# Reshaping an antibody against pertussis toxin subunit 5

The target, pertussis toxin subunit 5 (residues unprefixed): GLPTHLYKNFTVQELALKLKGKNQEFCLTAFMSGRSLVRACLSDAGHEHDTWFDTMLGFAISAYALKSRIALTVEDSPYPGTPGDLLELQICPLNGYCE

The starting antibody Fv (heavy chain H:, light chain L:, each numbered sequentially): VH: QVQLVQSGAEVKKPGASVKVSCKASGYSFLPYKINWMRQAPGQGLEWMGWILLFDGTTKYADKFQGRVTFTLDTSISTAYMELSRLRSDDTAVYYCARSSRRIRGLFDYWGQGTLVTVSS VL: DVVMTQSPLSLPVTLGQPASISCRSSQSLLYDDGNTYLHWYLQKPGQSPQLLIYKASNRFSGVPDRFSGSGSGTDFTLKISRVEAEDVGVYYCMQGYQYPYTFGQGTKLEIK

Here is the predicted structure of the unmutated complex.
């Protein structure tokens, strides 16, 4: 596998859900002042639609809507020109920070 | 870095069962399906099915339905394949492999293989 | 089940020369998303399979550019422009189109 990276106390700047055939993919762009943007995606194209996809999309939507700080774990992509895989997403405490 | 490390070789008698483990290290394991394949001596590869580690959902190839069971222990990031009522033609190297989430039917990382020998 | 048929099954090649492996599926591997789910793996002696080519023509990370895949529908080809010693092993095509996922019989590439 490729390296994983943990990004704490970012916010979701953009969230996009894309459909191609029966496949779904959502991507998020995470922002923190003074840091480069982080882009990560989760696809169900290789897994067919599953509960992991639904659960993570729900978390991402909630984080975006609440304007919450998040922590996210991203695995670098072995597929050239693509964003990394979103492995984990935490919504930080309301009005607080992830430790 | 992803590594899938399988349990060691096994020798079994016909009628017995075997349980092969596949431990993932170096990353979160839950987002991925773990597939099982086997390769009989001098033959090609045969897909047996998968387990999704997040919720334990399984898919079994029809040929193995009723004889194979996939299980997991998320606390140690380990998937298991148990094959029952073994026959001599079950002698094979058994592989676990991670499914890509992005590309249908693609196994991007494989374990090292586990030889299971079934002999009288 | 989708039957995957490879040819040749044995392929002796002189170092530095090109090699070509054919794979045919019993039905089209073109999916409703516009992609063709045909993958190529290499199993080097004593090792587990490793991914070379995905979706007929795309090289996986770290795969040298001397490897290329082509084809569509039911007929596919893996080419090695200049065979090197490290390329020895058994090459498998595999369809990821539908369950059960199935592999070709394998093509054993050897240096002669």
């Amino acid at each position: 596998g490729l390296p994983t990276h943990l990004y704490k106390n970012f916010t979701v700047q953009e969230l996009a859900l894309k459909l191609k055939g029966k496949n779904q993919e959502f991507c998020l762009t995470a922002f923190m002042s003074g840091r480069s943007l982080v882009r990560a995606c989760l696809s169900d194209a290789g897994h067919e639609h599953d509960t992991w996809f639904d659960t993570m999309l729900g978390f991402a939507i909630s984080a975006y809507a609440l304007k919450s700080r998040i922590a996210l774990t991203v695995e670098d992509s072995p597929y050239p020109g693509t964003p990394g895989d979103l492995l984990e997403l935490q919504i930080c405490p309301l009005n607080g920070y992830c430790e | 870095q992803v590594q899938l490390v399988q349990s060691g070789a096994e020798v079994k008698k016909p009628g017995a069962s075997v349980k092969v483990s596949c431990k993932a290290s170096g990353y979160s394991f839950l987002p991925y399906k773990i597939n099982w394949m086997r390769q009989a001596p001098g033959q090609g590869l045969e897909w047996m099915g998968w387990i999704l580690l997040f919720d334990g959902t399984t898919k079994y190839a029809d040929k193995f339905q009723g004889r194979v069971t996939f299980t997991l222990d998320t606390s140690i990031s380990t998937a298991y394949m148990e094959l029952s009522r073994l026959r001599s033609d079950d002698t094979a190297v058994y592989y676990c492999a991670r499914s890509s989430r992005r590309i249908r039917g693609l196994f991007d990382y494989w374990g090292q293989g586990t030889l299971v020998t079934v002999s009288s | 089940d989708v039957v995957m048929t490879q040819s040749p099954l044995s392929l002796p090649v002189t170092l530095g020369q090109p090699a070509s492996i054919s794979c045919r599926s019993s039905q089209s591997l073109l999916y409703d998303d516009g992609n063709t789910y045909l993958h190529w793996y290499l199993q080097k002696p004593g090792q587990s399979p490793q991914l070379l080519i995905y979706k007929a023509s795309n090289r996986f990370s770290g795969v040298p550019d001397r490897f290329s895949g082509s084809g569509s529908g039911t007929d596919f080809t893996l080419k090695i422009s200049r065979v090197e010693a490290e390329d020895v092993g058994v090459y498998y095509c595999m369809q990821g189109y539908q369950y059960p996922y199935t592999f070709g019989q394998g093509t054993k590439l050897e240096i002669k």

Every structure and outcome here is computed, with no measurement behind it.

## Candidate 1

H:R101 touches target L42, S43 and A45 through H47, and salt-bridges D50. Is R to P at position H:101 affinity-enhancing, affinity-reducing or neutral?

Prediction: Affinity-reducing. Proline only grazes the site, probably because it lacks arginine's reach, charge and backbone NH.

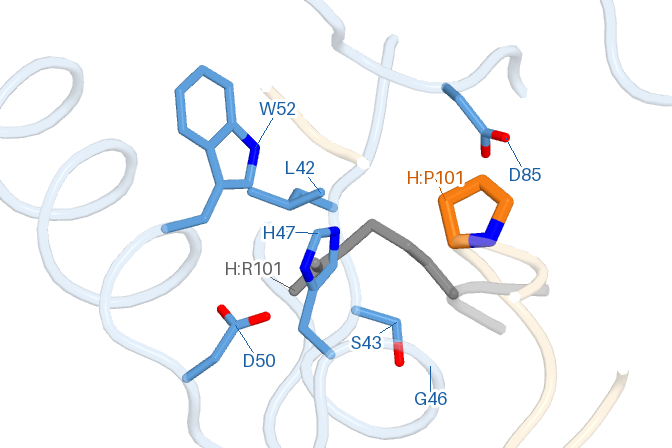
R to P at H:101 near H47 and D50, with the old side chain gray, the new orange and target residues blue. Here and below, any dashes link polar atoms that lie close in one sampled model; the discussion ignores those that don't recur across predictions.

## Candidate 2

H:R102 contacts Y79, hydrogen-bonds to the P83 and G84 backbones and salt-bridges D85. How does R to Y at position H:102 change affinity?

Prediction: Probably lowers it. The pose shifts, and tyrosine meets P78 and D85. Its hydrogen bond to D85 seems a poor substitute for arginine's network.

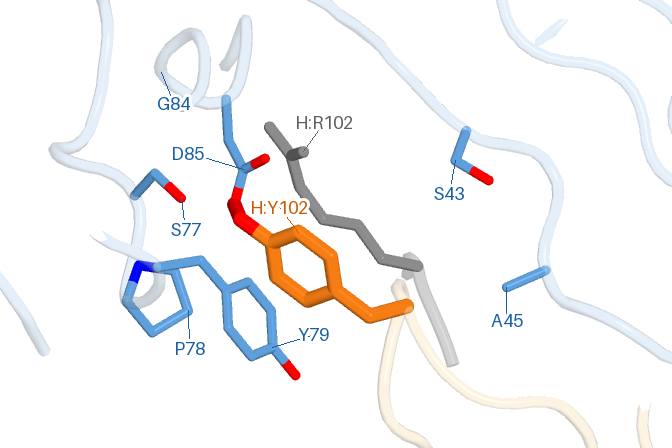
R to Y at H:102, near P78 and D85.

## Candidate 3

H:R102 pairs with D85, while L:F60 rests against P78 and Y79. Gain, loss or no change from R to N at position H:102 with F to I at L:60?

Prediction: Loss. Isoleucine keeps both contacts, but asparagine only hydrogen-bonds to D85, making it the likelier cause.

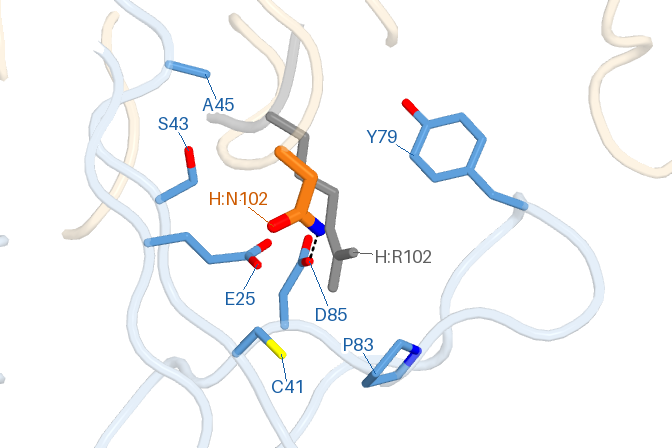
R to N at H:102, near Y79 and D85.

## Candidate 4

H:L52 and H:R101 both contact D50. Is L to F at position H:52 with R to Y at H:101 expected to enhance or reduce affinity?

Prediction: Expected to reduce it. No reliable pose emerges, so contacts cannot explain why.

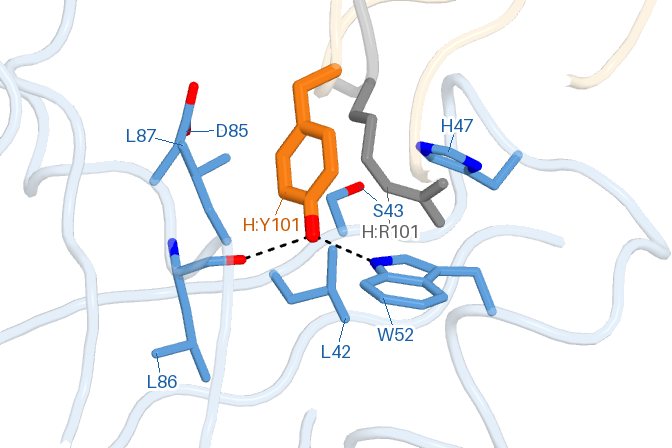
R to Y at H:101, near H47 and W52.

## Candidate 5

H:S100 hydrogen-bonds to Y79, and H:R101 to target H47. Can you tell how binding shifts, if at all, with S to H at position H:100 and R to T at H:101?

Prediction: It shifts sharply downward. The pose is uncertain, and either replacement could be responsible.

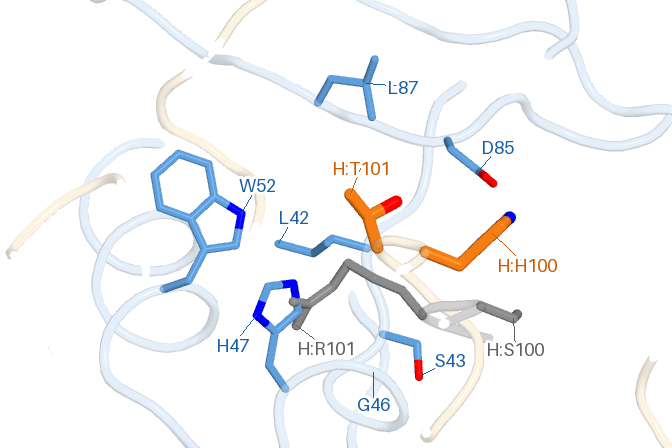
S to H at H:100 and R to T at H:101, near S43 and H47.

## Candidate 6

L:D32 brushes G21 and K22, while L:D33 contacts K20 and hydrogen-bonds to N23. How would you classify D to Y at position L:32 with D to F at L:33?

Prediction: Strongly affinity-reducing. The new contacts are unresolved, but removing two negative charges beside target lysines plausibly costs attraction.

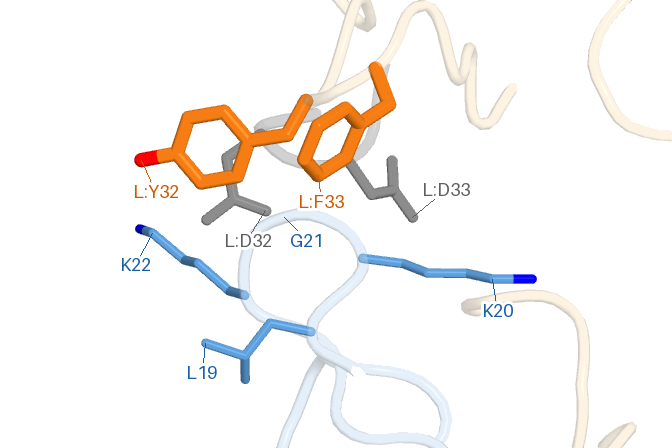
D to Y at L:32 and D to F at L:33, near K20 and K22, with the old binder overlaid on the new pose.

## Candidate 7

H:K33 touches and hydrogen-bonds to target H47, while L:N35 has no steady partner. How does K to Q at position H:33 with N to D at L:35 change affinity?

Prediction: Probably raises it, and this becomes the current lead. Glutamine stays against H47 without the hydrogen bonds, and aspartate salt-bridges K20. That charge pairing may help, but neither replacement is tested alone.

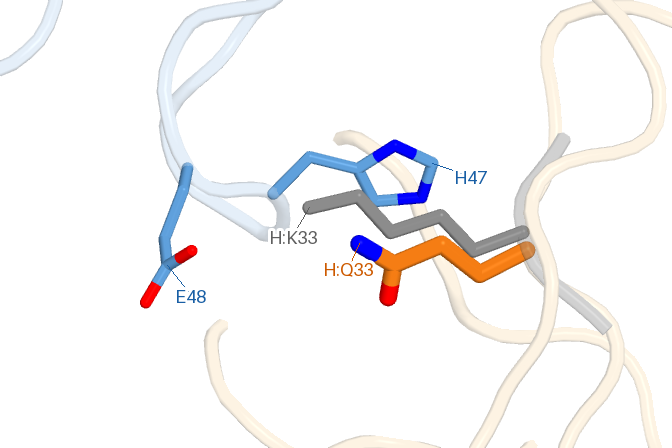
K to Q at H:33, near H47 and E48.

## Candidate 8

H:I103 leans on Y79, and L:D35 pairs with K20. Gain, loss or no change from I to V at position H:103 with D to N at L:35?

Prediction: Essentially no change, so the current lead stays. Valine barely reaches Y79 and the K20 bridge disappears. Both contacts may be dispensable, or offset by new ones from H:S100 to H47 and H:R101 to S43.

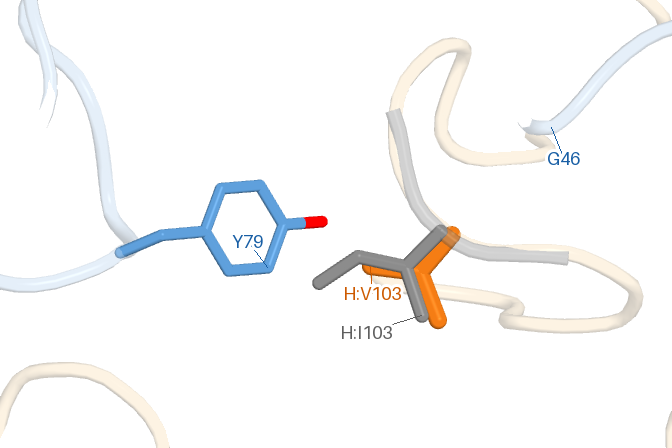
I to V at H:103, near G46 and Y79.

## Candidate 9

H:S100 bonds to Y79, and H:R101 to D50. Should S to L at position H:100 with R to A at H:101 enhance or reduce affinity?

Prediction: Expected to reduce it greatly. No dependable pose results, though neither new side chain could supply those polar bonds.

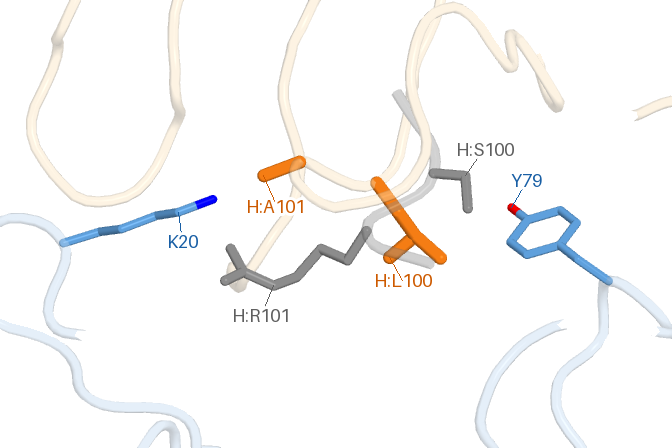
S to L at H:100 and R to A at H:101, with K20, Y79 and the old binder overlaid on the new pose.

## Candidate 10

H:R101 lies against L42 and H47, and H:I103 against Y79. How does binding shift, if at all, with R to Y at position H:101 and I to H at H:103?

Prediction: It shifts far downward. The geometry is unclear, but losing H:R101 is a recurring suspect.

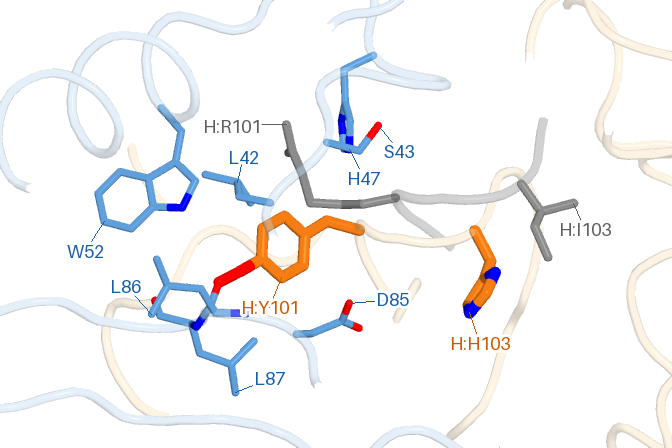
R to Y at H:101 and I to H at H:103, near L42 and H47.

## Candidate 11

L:F60 sits against P78 and Y79. Is F to I at position L:60, alone, affinity-enhancing, affinity-reducing or neutral?

Prediction: Affinity-enhancing, and it joins the current lead. Isoleucine keeps both contacts, and L:S61 gains a hydrogen bond to the P78 backbone. Perhaps the smaller side chain allows a closer fit. This further implicates H:N102 in candidate 3.

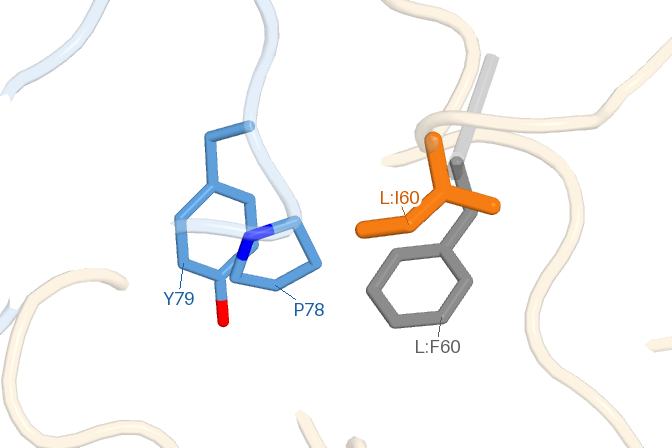
F to I at L:60, near P78 and Y79.

## Candidate 12

H:R101 salt-bridges D50, as L:D35 does K20. How does R to A at position H:101 with D to N at L:35 change affinity?

Prediction: Probably lowers it greatly, leaving no trustworthy pose. Candidate 8 tolerates L:N35, so suspicion falls on the alanine.

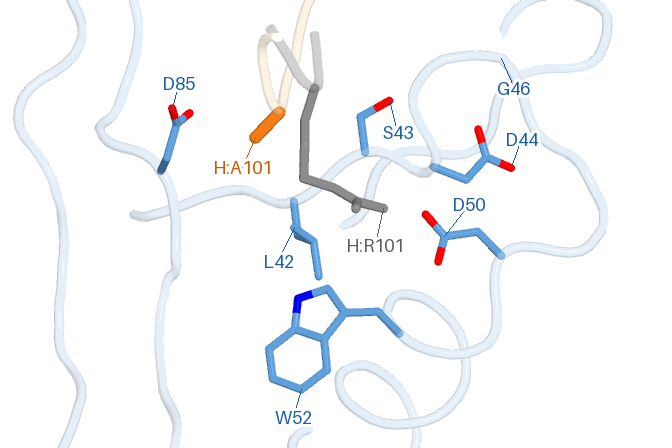
R to A at H:101, near S43 and D50.

## Candidate 13

H:F54 rests on the target's helical T51 and W52. Gain, loss or no change from F to Y at position H:54?

Prediction: A slight loss. Tyrosine keeps W52 but loses T51, and H:L52 leaves D50. The added hydroxyl may fit this patch less comfortably.

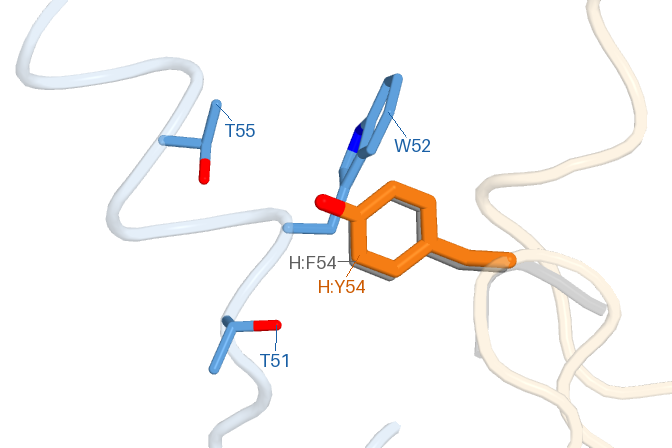
F to Y at H:54, near T51 and W52.

## Candidate 14

H:S28 grazes L87, and H:D108 hydrogen-bonds to Y79. Is S to T at position H:28 with D to L at H:108 expected to enhance or reduce affinity?

Prediction: Expected to enhance it slightly, and both enter the current lead. Threonine settles against L87, leucine against P78 and Y79, and H:Y27 gains a hydrogen bond to E88. Extra nonpolar contact may help, through either replacement or both.

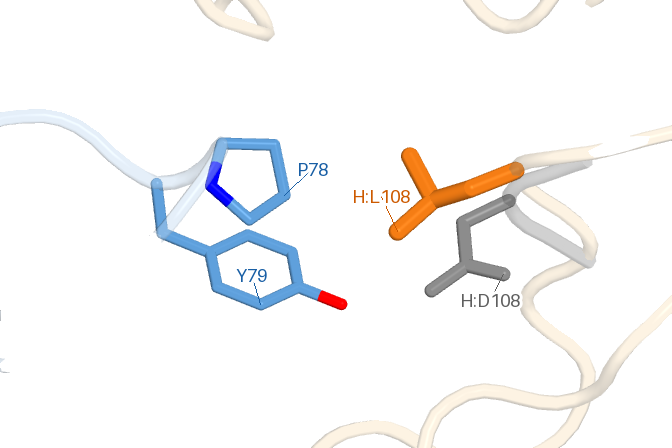
D to L at H:108, near P78 and Y79.

## Candidate 15

H:R102 pairs with D85, and L:I60 touches P78 and Y79. Can you tell how binding shifts, if at all, with R to I at position H:102 and I to F at L:60?

Prediction: It shifts steeply downward. The pose is unreliable, but removing the charge and undoing candidate 11 could both contribute.

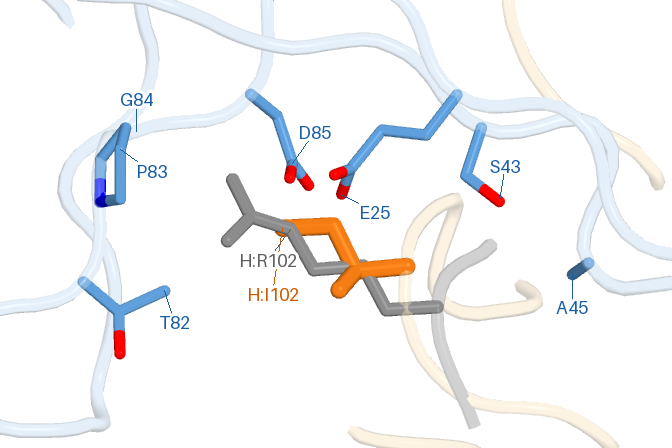
R to I at H:102, near G84 and D85.

## Candidate 16

H:R102 engages S43, Y79 and P83 through D85, while L:I60 meets P78 and Y79. How would you classify R to Y at position H:102 with I to M at L:60?

Prediction: Strongly affinity-reducing. Methionine keeps both contacts. Tyrosine retains S43 and Y79 and hydrogen-bonds to D85 and the C41 backbone, which apparently cannot replace the salt bridge and the bonds to P83 and G84.

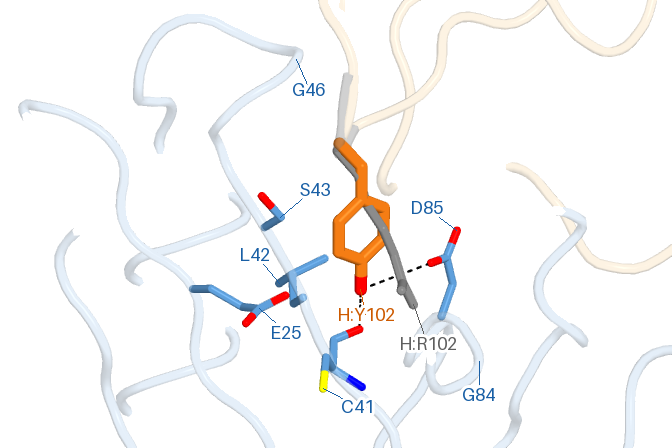
R to Y at H:102, near C41, S43 and D85.

## Candidate 17

H:R101 holds S43, the A45 to H47 loop and D50. How does R to A at position H:101, alone, change affinity?

Prediction: Probably lowers it greatly. Alanine merely brushes L42, S43, H47 and D85. This isolates the arginine, whose length and charge likely anchor CDR-H3.

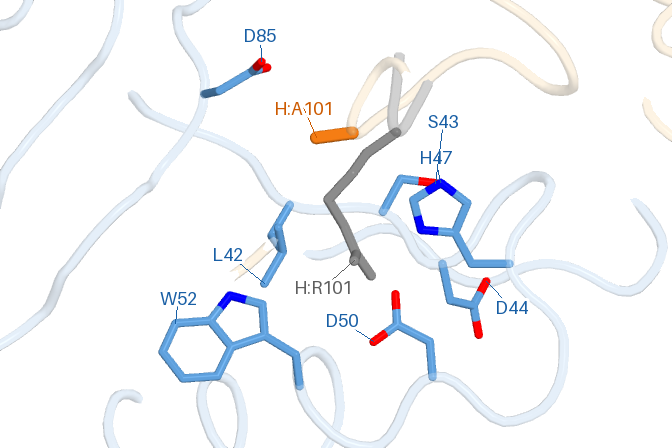
R to A at H:101, near H47 and D50.

## Candidate 18

H:P31 touches W52, and H:R101 pairs with D50. Gain, loss or no change from P to D at position H:31 with R to P at H:101?

Prediction: A large loss. H:D31 hydrogen-bonds to H47 and W52, but H:P101 keeps only a backbone bond to G46. The lost arginine network probably outweighs the additions.

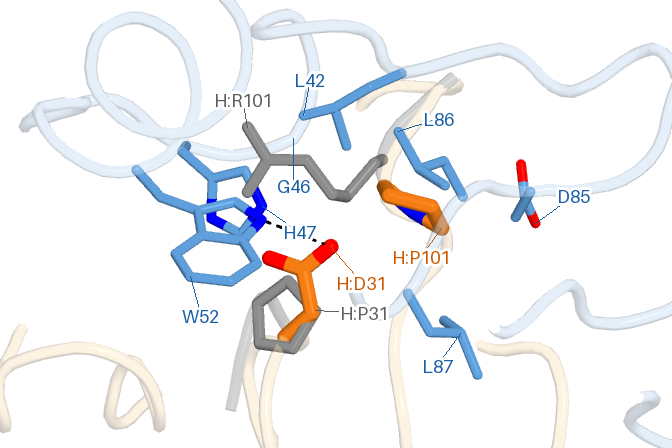
P to D at H:31 and R to P at H:101, near G46, H47 and W52.

## What does this target want?

Candidate 14 is the overall best, predicted to bind far better than the start. It carries K to Q at H:33, N to D at L:35, F to I at L:60, S to T at H:28 and D to L at H:108.

Its sequence: VH: QVQLVQSGAEVKKPGASVKVSCKASGYTFLPYQINWMRQAPGQGLEWMGWILLFDGTTKYADKFQGRVTFTLDTSISTAYMELSRLRSDDTAVYYCARSSRRIRGLFLYWGQGTLVTVSS VL: DVVMTQSPLSLPVTLGQPASISCRSSQSLLYDDGDTYLHWYLQKPGQSPQLLIYKASNRISGVPDRFSGSGSGTDFTLKISRVEAEDVGVYYCMQGYQYPYTFGQGTKLEIK

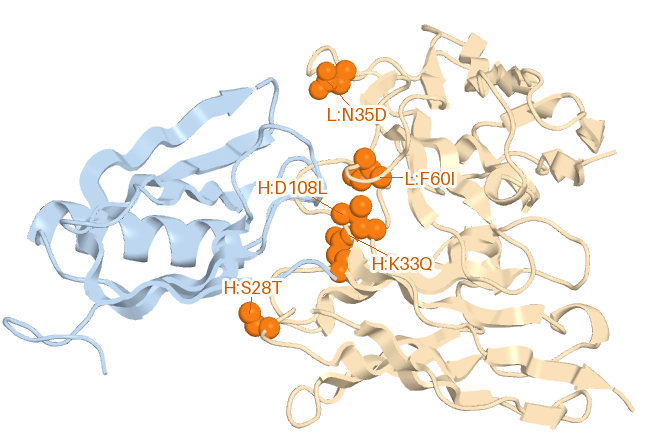
The final complex, target pale blue and binder pale orange, with changed side chains as orange spheres.

Above all, the predictions favor two CDR-H3 arginines: H:R101 facing D50 and H:R102 facing D85. Each combines a salt bridge with hydrogen bonds to the target backbone, and every candidate lacking either fares worse.

Around them, the predictions favor branched nonpolar side chains against P78 and Y79, most clearly L:I60. H:L108 with H:T28, and H:Q33 with L:D35, are supported only as pairs. Phenylalanine narrowly beats tyrosine at H:54 beside W52.

They disfavor trading the L:D32 and L:D33 pair for aromatics near K20 and K22, and giving up either arginine, even when new contacts appear elsewhere.